# Nanobody design against a DUF1476 domain-containing protein

The target is a DUF1476 domain-containing protein from Pseudomonadota.

Target sequence: MTTFDEREQAFENKFKHDEELQFRIFARRAKLIGLWAAGHLGLDGEDAAGYARQIVDVDFAEPGHRDILRRIHEDFQAKGVDISEHRIEKEMEILLEEARRQIYES

Starting nanobody, numbered sequentially rather than by an antibody scheme: QVQLVESGGGLVQAGGSLRLSCAASGFTISDYLAAWYRQAPGKEREWVAAISLYSGSTKYADSVKGRFTISRDNAKNTVYLQMNSLKPEDTAVYYCYVDGDEEYWGQGTQVTVSA

Backbone model:
């Protein structure tokens, strides 16, 4: 189990009784990481928003949150963006806290 | 103006069925996530079911699995919740939610299940 997996599990355990917040926070993080990735892919405007919506859908449909790491990394590789899976993982950790802040402040 | 409007709530006896609808106006919902939430008197709002309006994938809270079905009709810009085998414990105000460019909530529809 990686540090990423351990952090994801700890968050899920903490919010196990509050599926409302868990759903909203994870959906928001997926949107944020999707927009971040779109920027690195050279997308802007509606193209960037569309990319982010695809990432949100992938994150929702798959068990766990590792599938969006792989999807973004594959998209980066296809476009020659030299950003590692580890860097994407670190960004997802940062954006989890930002997603929590946005949802609690909404 | 973006709006979500729920309908289909009402009074039903235990064991009965209701179908809730959530019609969106002011935006096209076909690429977003949608969900139904509910809040019973004196309780915190709880998540009930969710659907990707893009892919059609669904998830359910354990308390409603096998009894409730979330679905969509993207041509009508509408999300549904089919509620079967209703129990008094399902009594609540049901809220439609869409995770679009912003979070959108409906105003709720009352479901009351009598013993």
């Amino acid at each position: 189990m990686t540090t990423f997996d351990e952090r994801e599990q700890a968050f899920e355990n903490k919010f196990k009784h509050d599926e409302e917040l868990q759903f909203r926070i994870f959906a928001r993080r997926a949107k944020l990481i999707g927009l971040w990735a779109a920027g690195h892919l050279g997308l802007d405007g509606e193209d960037a928003a569309g990319y982010a919506r695809q990432i949100v859908d992938v994150d929702f449909a798959e068990p766990g949150h590792r599938d969006i790491l792989r999807r973004i990394h594959e998209d980066f590789q296809a476009k020659g963006v030299d950003i590692s899976e580890h860097r994407i993982e670190k960004e997802m950790e940062i954006l989890l806290e930002e997603a929590r802040r946005q949802i609690y402040e909404s | 103006q973006v709006q979500l409007v729920e309908s289909g709530g009402g009074l039903v006896q235990a064991g009965g069925s209701l179908r809730l609808s959530c019609a969106a106006s002011g935006f096209t919902i076909s690429d977003y996530l949608a969900a139904w939430y509910r809040q019973a008197p004196g309780k915190e709002r709880e998540w009930v079911a969710a659907i990707s309006l893009y892919s059609g994938s669904t998830k359910y809270a354990d308390s409603v699995k096998g009894r409730f079905t979330i679905s969509r009709d993207n041509a009508k810009n509408t999300v549904y919740l089919q509620m079967n085998s209703l129990k008094p414990e399902d009594t609540a105000v049901y809220y439609c939610y869409v995770d679009g460019d912003e979070e959108y909530w409906g105003q709720g529809t009352q479901v009351t299940v009598s013993a």

All structures and binding outcomes here are computed predictions, not experimental measurements.

## The CDRs around target F60, D57 and R24

Step 1 makes S57Q+K59Y in the binder's CDR2. S57 lies against target F60 and A61, while K59 touches target F60 and hydrogen-bonds to its backbone. Predicted binding is greatly reduced, so the starting design remains the template, the best design so far. The model cannot place the variant reliably. Losing the lysine's bond may matter, but the two mutations cannot be separated.

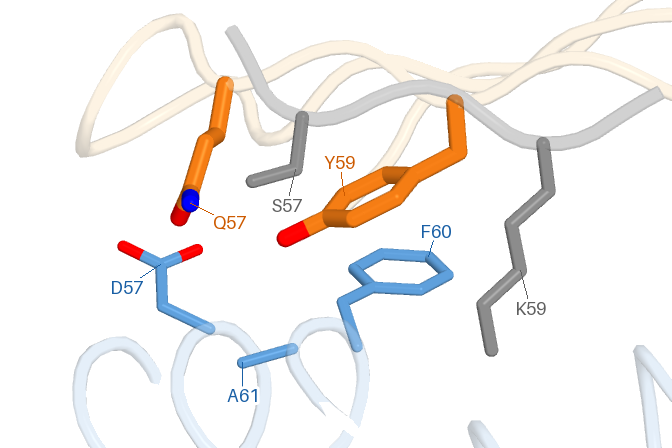
S57Q+K59Y near target D57, F60 and A61, with old side chains gray, new ones orange and target residues blue. Throughout, dashed lines are the polar contacts of just the one model drawn; the discussion ignores those that don't recur across predictions.

Step 2 is A50V+E103Y. Binder A50 in CDR2 touches target F23 and F60, and E103 in CDR3 forms a salt bridge with target R24. The pair is predicted to be damaging and is dropped. V50 keeps both aromatic neighbors, while the tyrosine reaches target R28, Q102, I103 and S106. These contacts may not repay the lost charge pair.

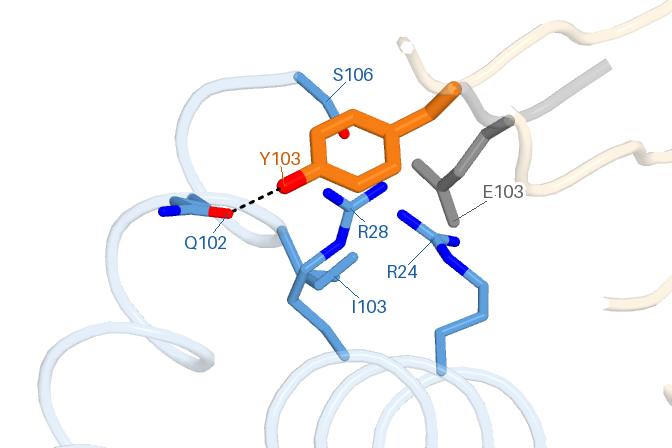
E103Y with target R24, R28, Q102, I103 and S106.

In step 3, S55I+E103Q replaces a CDR2 serine that hydrogen-bonds to target D57, along with the same glutamate. By the model, the variant is less likely to bind, and the template stands. I55 touches target D57 without bonding, and the glutamine turns to target I103 and S106. Two charged target residues lose a polar partner, a plausible cost.

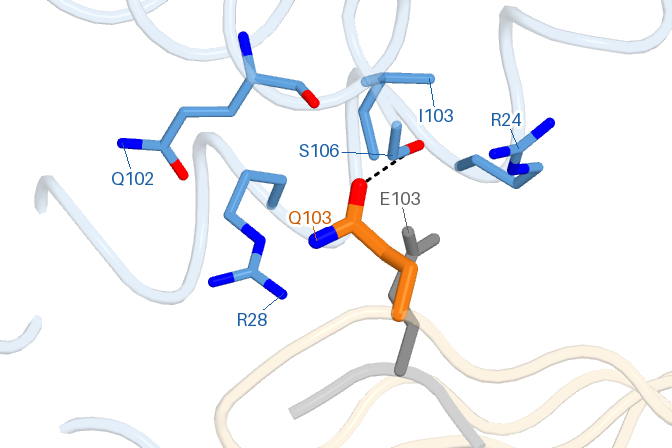
E103Q with target R24, R28, I103 and S106.

Step 4 tries D31R+S57R. Binder D31 in CDR1 forms a salt bridge with target R53, and S57 rests on target F60 and A61. Predicted binding improves, making this the template. R31 pairs with target E46, despite lying near the like charge of target R53, and R57 keeps the serine's contacts. Added positive charge may suit the acidic residues nearby, though neither arginine is tested alone.

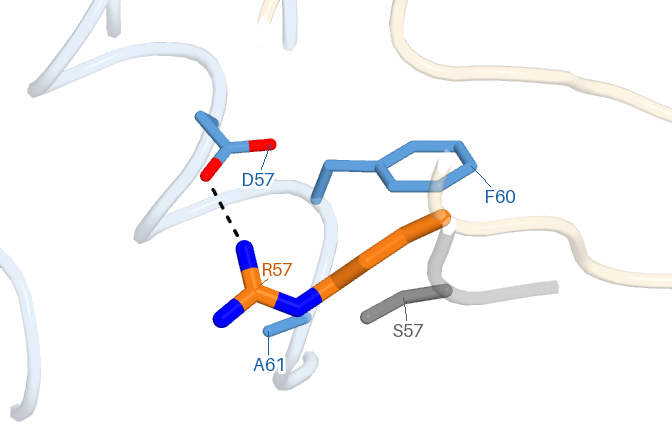
S57R beside target D57, F60 and A61.

## The hydrophobic patch at target F23, V56 and F60

Step 5 combines L33A+L53P. Binder L33 in CDR1 touches target F23, V56 and F60, whereas L53 in CDR2 has no consistent partner. The combination is predicted to be advantageous and is carried forward. A33 retains only target F60, but P53 now meets target V56 and D57, and binder Y54 gains a hydrogen bond to target R53. A smaller side chain and a stiffer loop may let CDR2 settle against the helix.

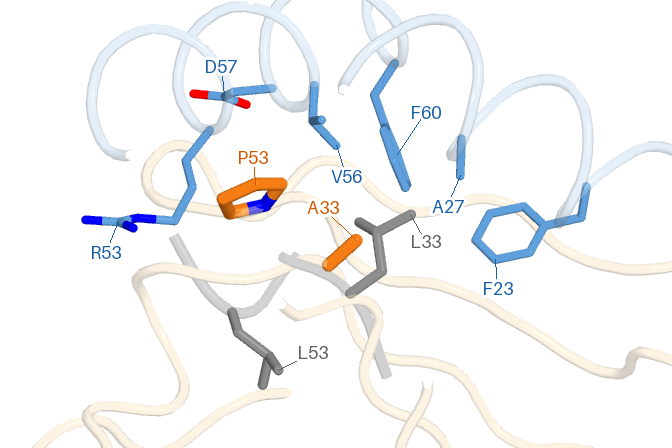
L33A+L53P among target F23, R53, V56, D57 and F60.

Step 6, A35K+P53I, changes a binder alanine touching target F23 and the proline against target V56 and D57. This variant is far less likely to bind, by the model, and is discarded. No dependable binding arrangement emerges. A long, charged lysine probably fits poorly against the phenylalanine, and losing the proline may add to the cost.

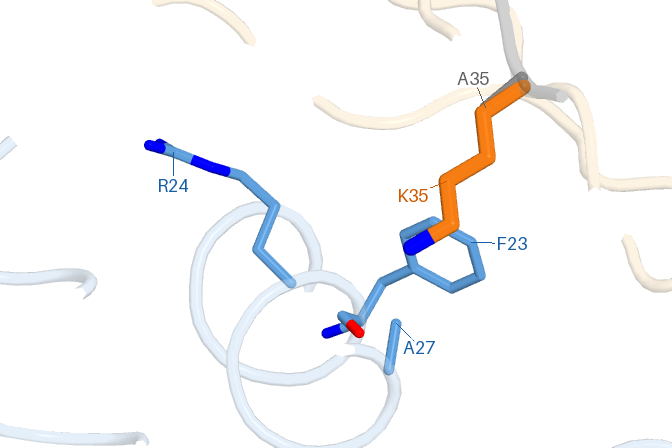
A35K, laid onto the template's pose, near target F23, R24 and A27.

Step 7 makes A33I+A50N. Both binder alanines touch target F60, and A50 also touches target F23. Predicted binding falls sharply, and both alanines stay. The pose is again too uncertain to read contacts from. Branched isoleucine could crowd the patch, while asparagine would bring a polar amide between aromatic rings.

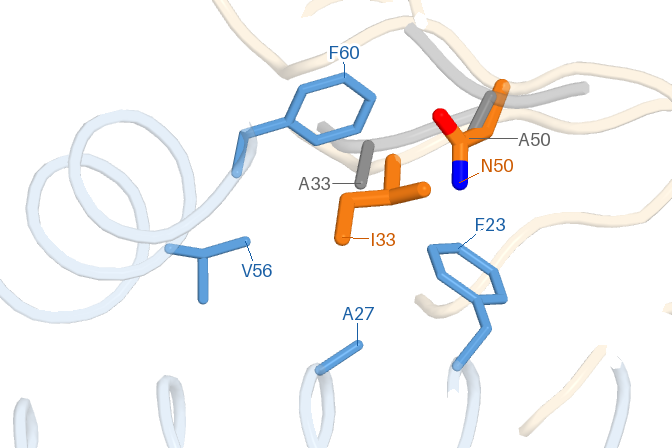
A33I+A50N near target F23, A27, V56 and F60.

## CDR2 along the target R53–D57 helix, and CDR3

Step 8 is I51L+Y54R. Binder I51 only grazes target F60, while Y54 lies along target R53, Q54 and D57 and hydrogen-bonds to that arginine. The pair is predicted to be severely damaging and is not kept. L51 remains marginal, and R54 merely brushes target G50 and Q54. Losing the ring's broad contact is the likelier cause.

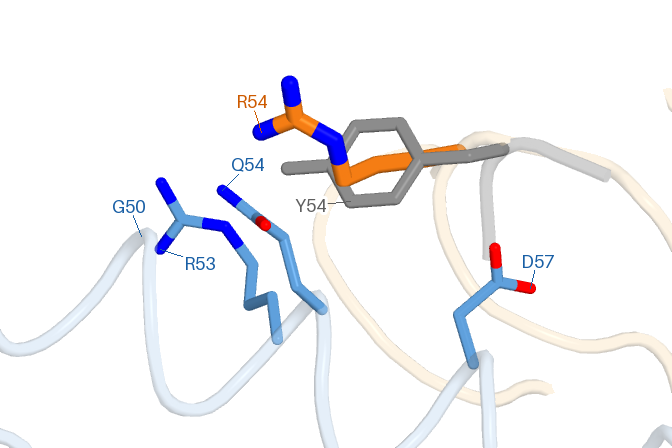
Y54R with target G50, R53, Q54 and D57.

In step 9, I51V+Y97W shortens the same isoleucine and enlarges a CDR3 tyrosine touching target F23. Predicted binding is reduced, leaving the template as it is. V51 still makes little contact, and W97 reaches both target F23 and R24. However, binder Y32 loses its contact with target R53, and Y54 its hydrogen bond there, suggesting a shifted fit.

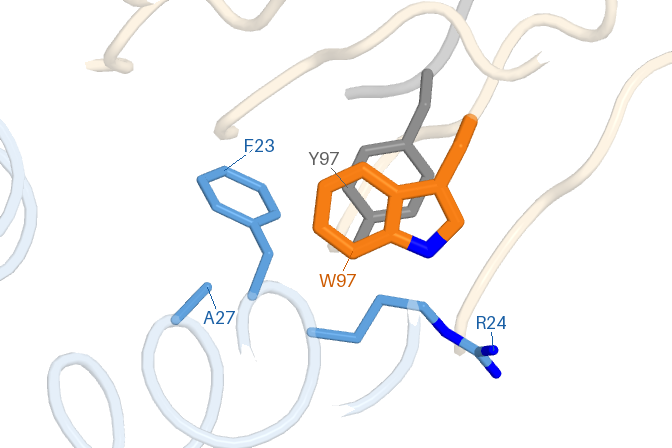
Y97W beside target F23, R24 and A27.

Step 10 applies P53I+Y54S to the two CDR2 residues that together cover target R53, Q54, V56 and D57. The model makes binding much less likely, so both are retained. I53 stays against the helix, and both new residues hydrogen-bond to target D57, but binder S52 loses its own bond there. The new bonds apparently cannot replace the tyrosine's surface and the proline's rigidity.

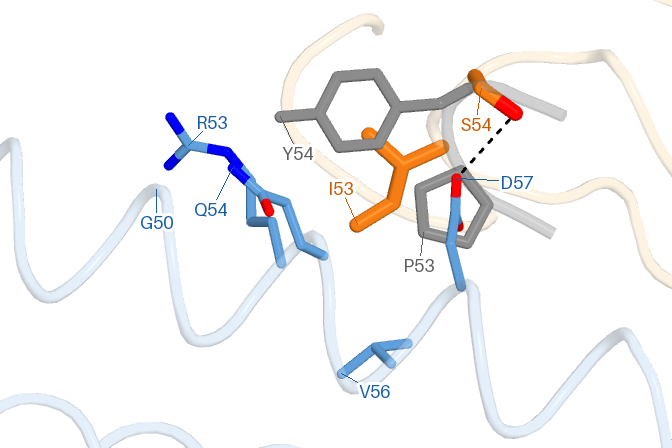
P53I+Y54S with target R53, Q54, V56 and D57.

Step 11 makes Y97V+G100E in CDR3, where Y97 touches target F23 and the G100 backbone hydrogen-bonds to target K31. The mutations are predicted to be damaging and are set aside. V97 has no lasting contact, and E100 lies against the target lysine with neither a salt bridge nor the backbone bond. Either loss could account for the drop.

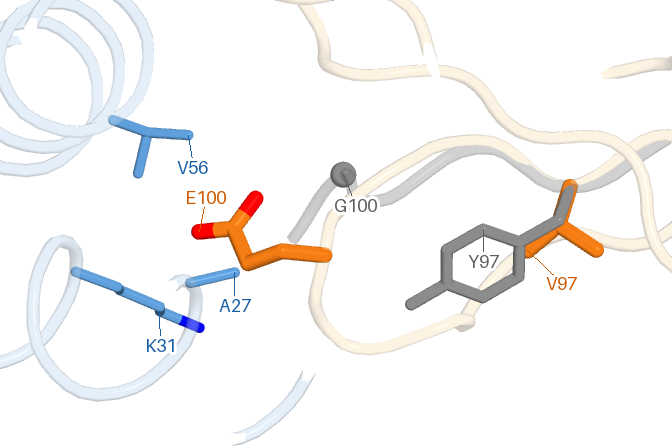
Y97V+G100E near target A27, K31 and V56, with the old binder laid onto the new pose.

Step 12 tries S55K+G100D. Binder S55 bonds to target D57 through both backbone and side chain, and G100 bonds to target K31. Predicted binding declines, and the template holds. D100 preserves the backbone bond, but K55 only leans on target D57. As in step 3, a compact hydrogen-bonding residue seems better suited to this spot than a larger one, even one of complementary charge.

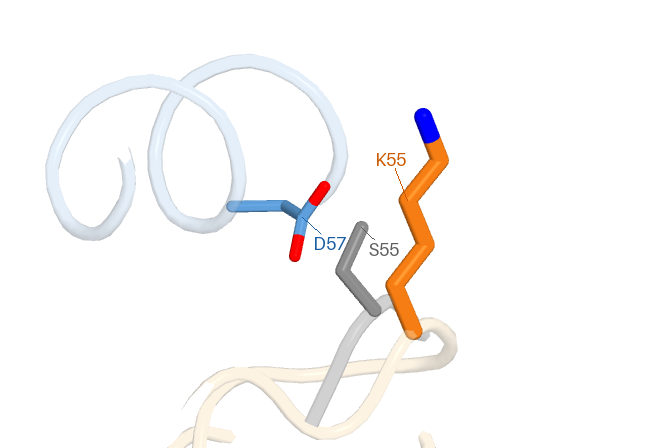
S55K beside target D57.

Step 13, Y54R+S55T, replaces the binder tyrosine along target R53, Q54 and D57 and the serine bonded to target D57. The variant is less likely to bind, by the model, and is dropped. This time R54 forms a salt bridge with target D57, and T55 keeps a hydrogen bond to it. Yet the bond to target R53 disappears, and placing an arginine against that positive residue may be unfavorable.

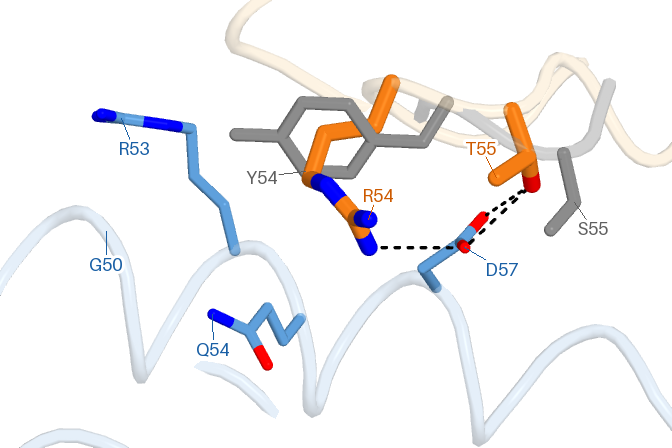
Y54R+S55T with target G50, R53, Q54 and D57.

Step 14 is S52Y+Y97W. Binder S52 hydrogen-bonds to target D57 and touches target F60, while Y97 meets target F23. A large loss of binding is predicted, and neither mutation is kept. Y52 reaches target F23, D59 and F60 but gives up the serine's bond, and binder A33 and A50 lose target F60. The ring probably displaces these small residues from the patch.

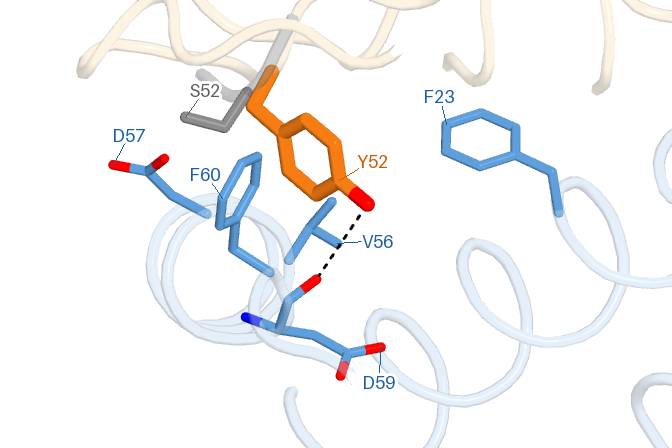
S52Y among target F23, V56, D57, D59 and F60.

## The flanks near target R53, K31 and A61

Step 15 makes R31K+G100A. In the current template, binder R31 lies against the like-charged target R53, and the G100 backbone bonds to target K31. Predicted binding is improved, and the variant becomes the template. Both new residues keep the old contacts. Binder Y97 gains target R24 and D99 pairs with target R28, but several rejected variants show these contacts too, so they do not explain the gain. Alanine might steady CDR3.

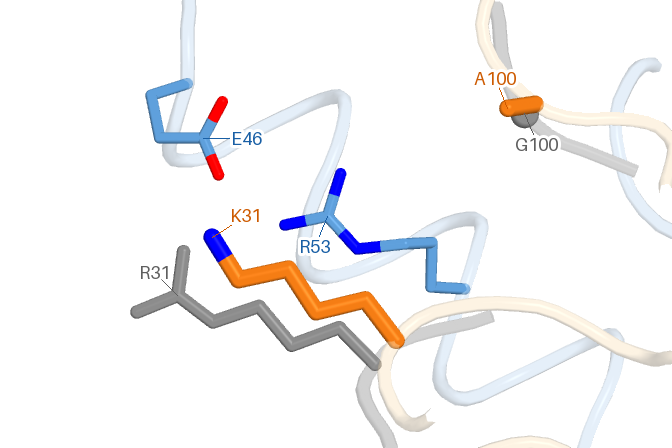
R31K+G100A, with target E46 and R53.

Step 16, K31D+R57S, restores two starting residues. Binder K31 touches target R53, while R57 now forms a salt bridge and a hydrogen bond with target D57 and covers target F60 and A61. The reversal is predicted to be damaging and is not adopted. Binder D31 touches target R53 without a salt bridge, and S57 retains only target F60. The arginine's lost contacts are the most evident cost, though its effect is not isolated.

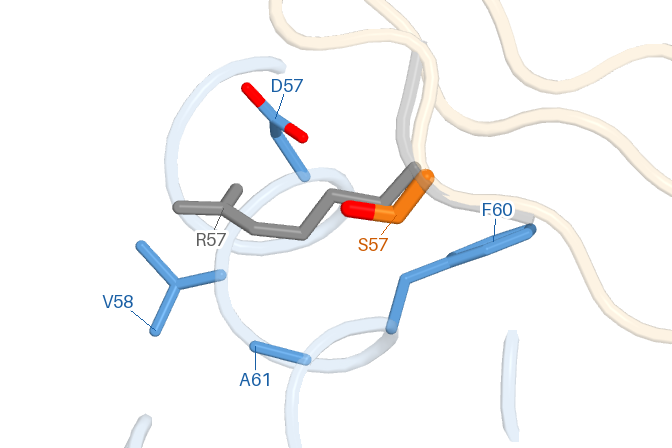
R57S near target D57, V58, F60 and A61.

## What the predictions favor

The best design is the step 15 template, carrying D31K+L33A+L53P+S57R+G100A. Its modelled interface is confident, and it is predicted to be far more likely to bind than the start.

Final sequence: QVQLVESGGGLVQAGGSLRLSCAASGFTISKYAAAWYRQAPGKEREWVAAISPYSGRTKYADSVKGRFTISRDNAKNTVYLQMNSLKPEDTAVYYCYVDADEEYWGQGTQVTVSA

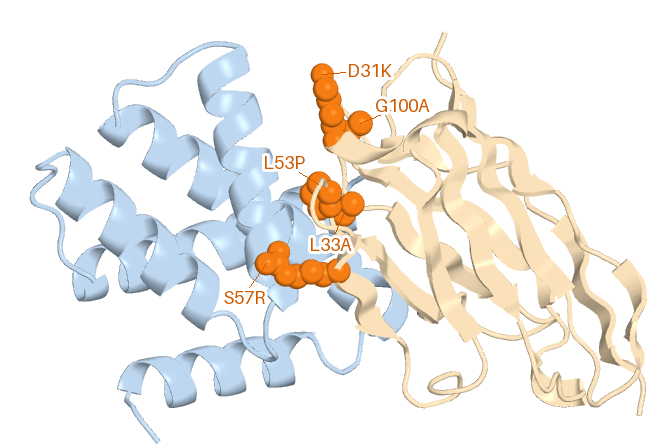
The final complex, with the target pale blue, the binder pale orange and side chains that differ from the start as orange spheres.

At target F23 and F60, the predictions favor alanines at binder positions 33, 35 and 50, bordered by W47, K59 and Y97. Along the neighboring helix, they favor binder P53 against target V56 and Y54 against target R53. Target D57 is best served by small hydroxyl side chains at binder 52 and 55, with arginine at 57.

On the flanks, the favored binder has lysine at 31, alanine at 100 with its backbone bonded to target K31, and E103 paired with target R24. Every mutation comes paired with another, so these preferences are inferences. The predictions argue against adding bulk or charge in the aromatic patch, replacing binder Y54, or trading the bonds to target D57 and R24 for extra surface contact.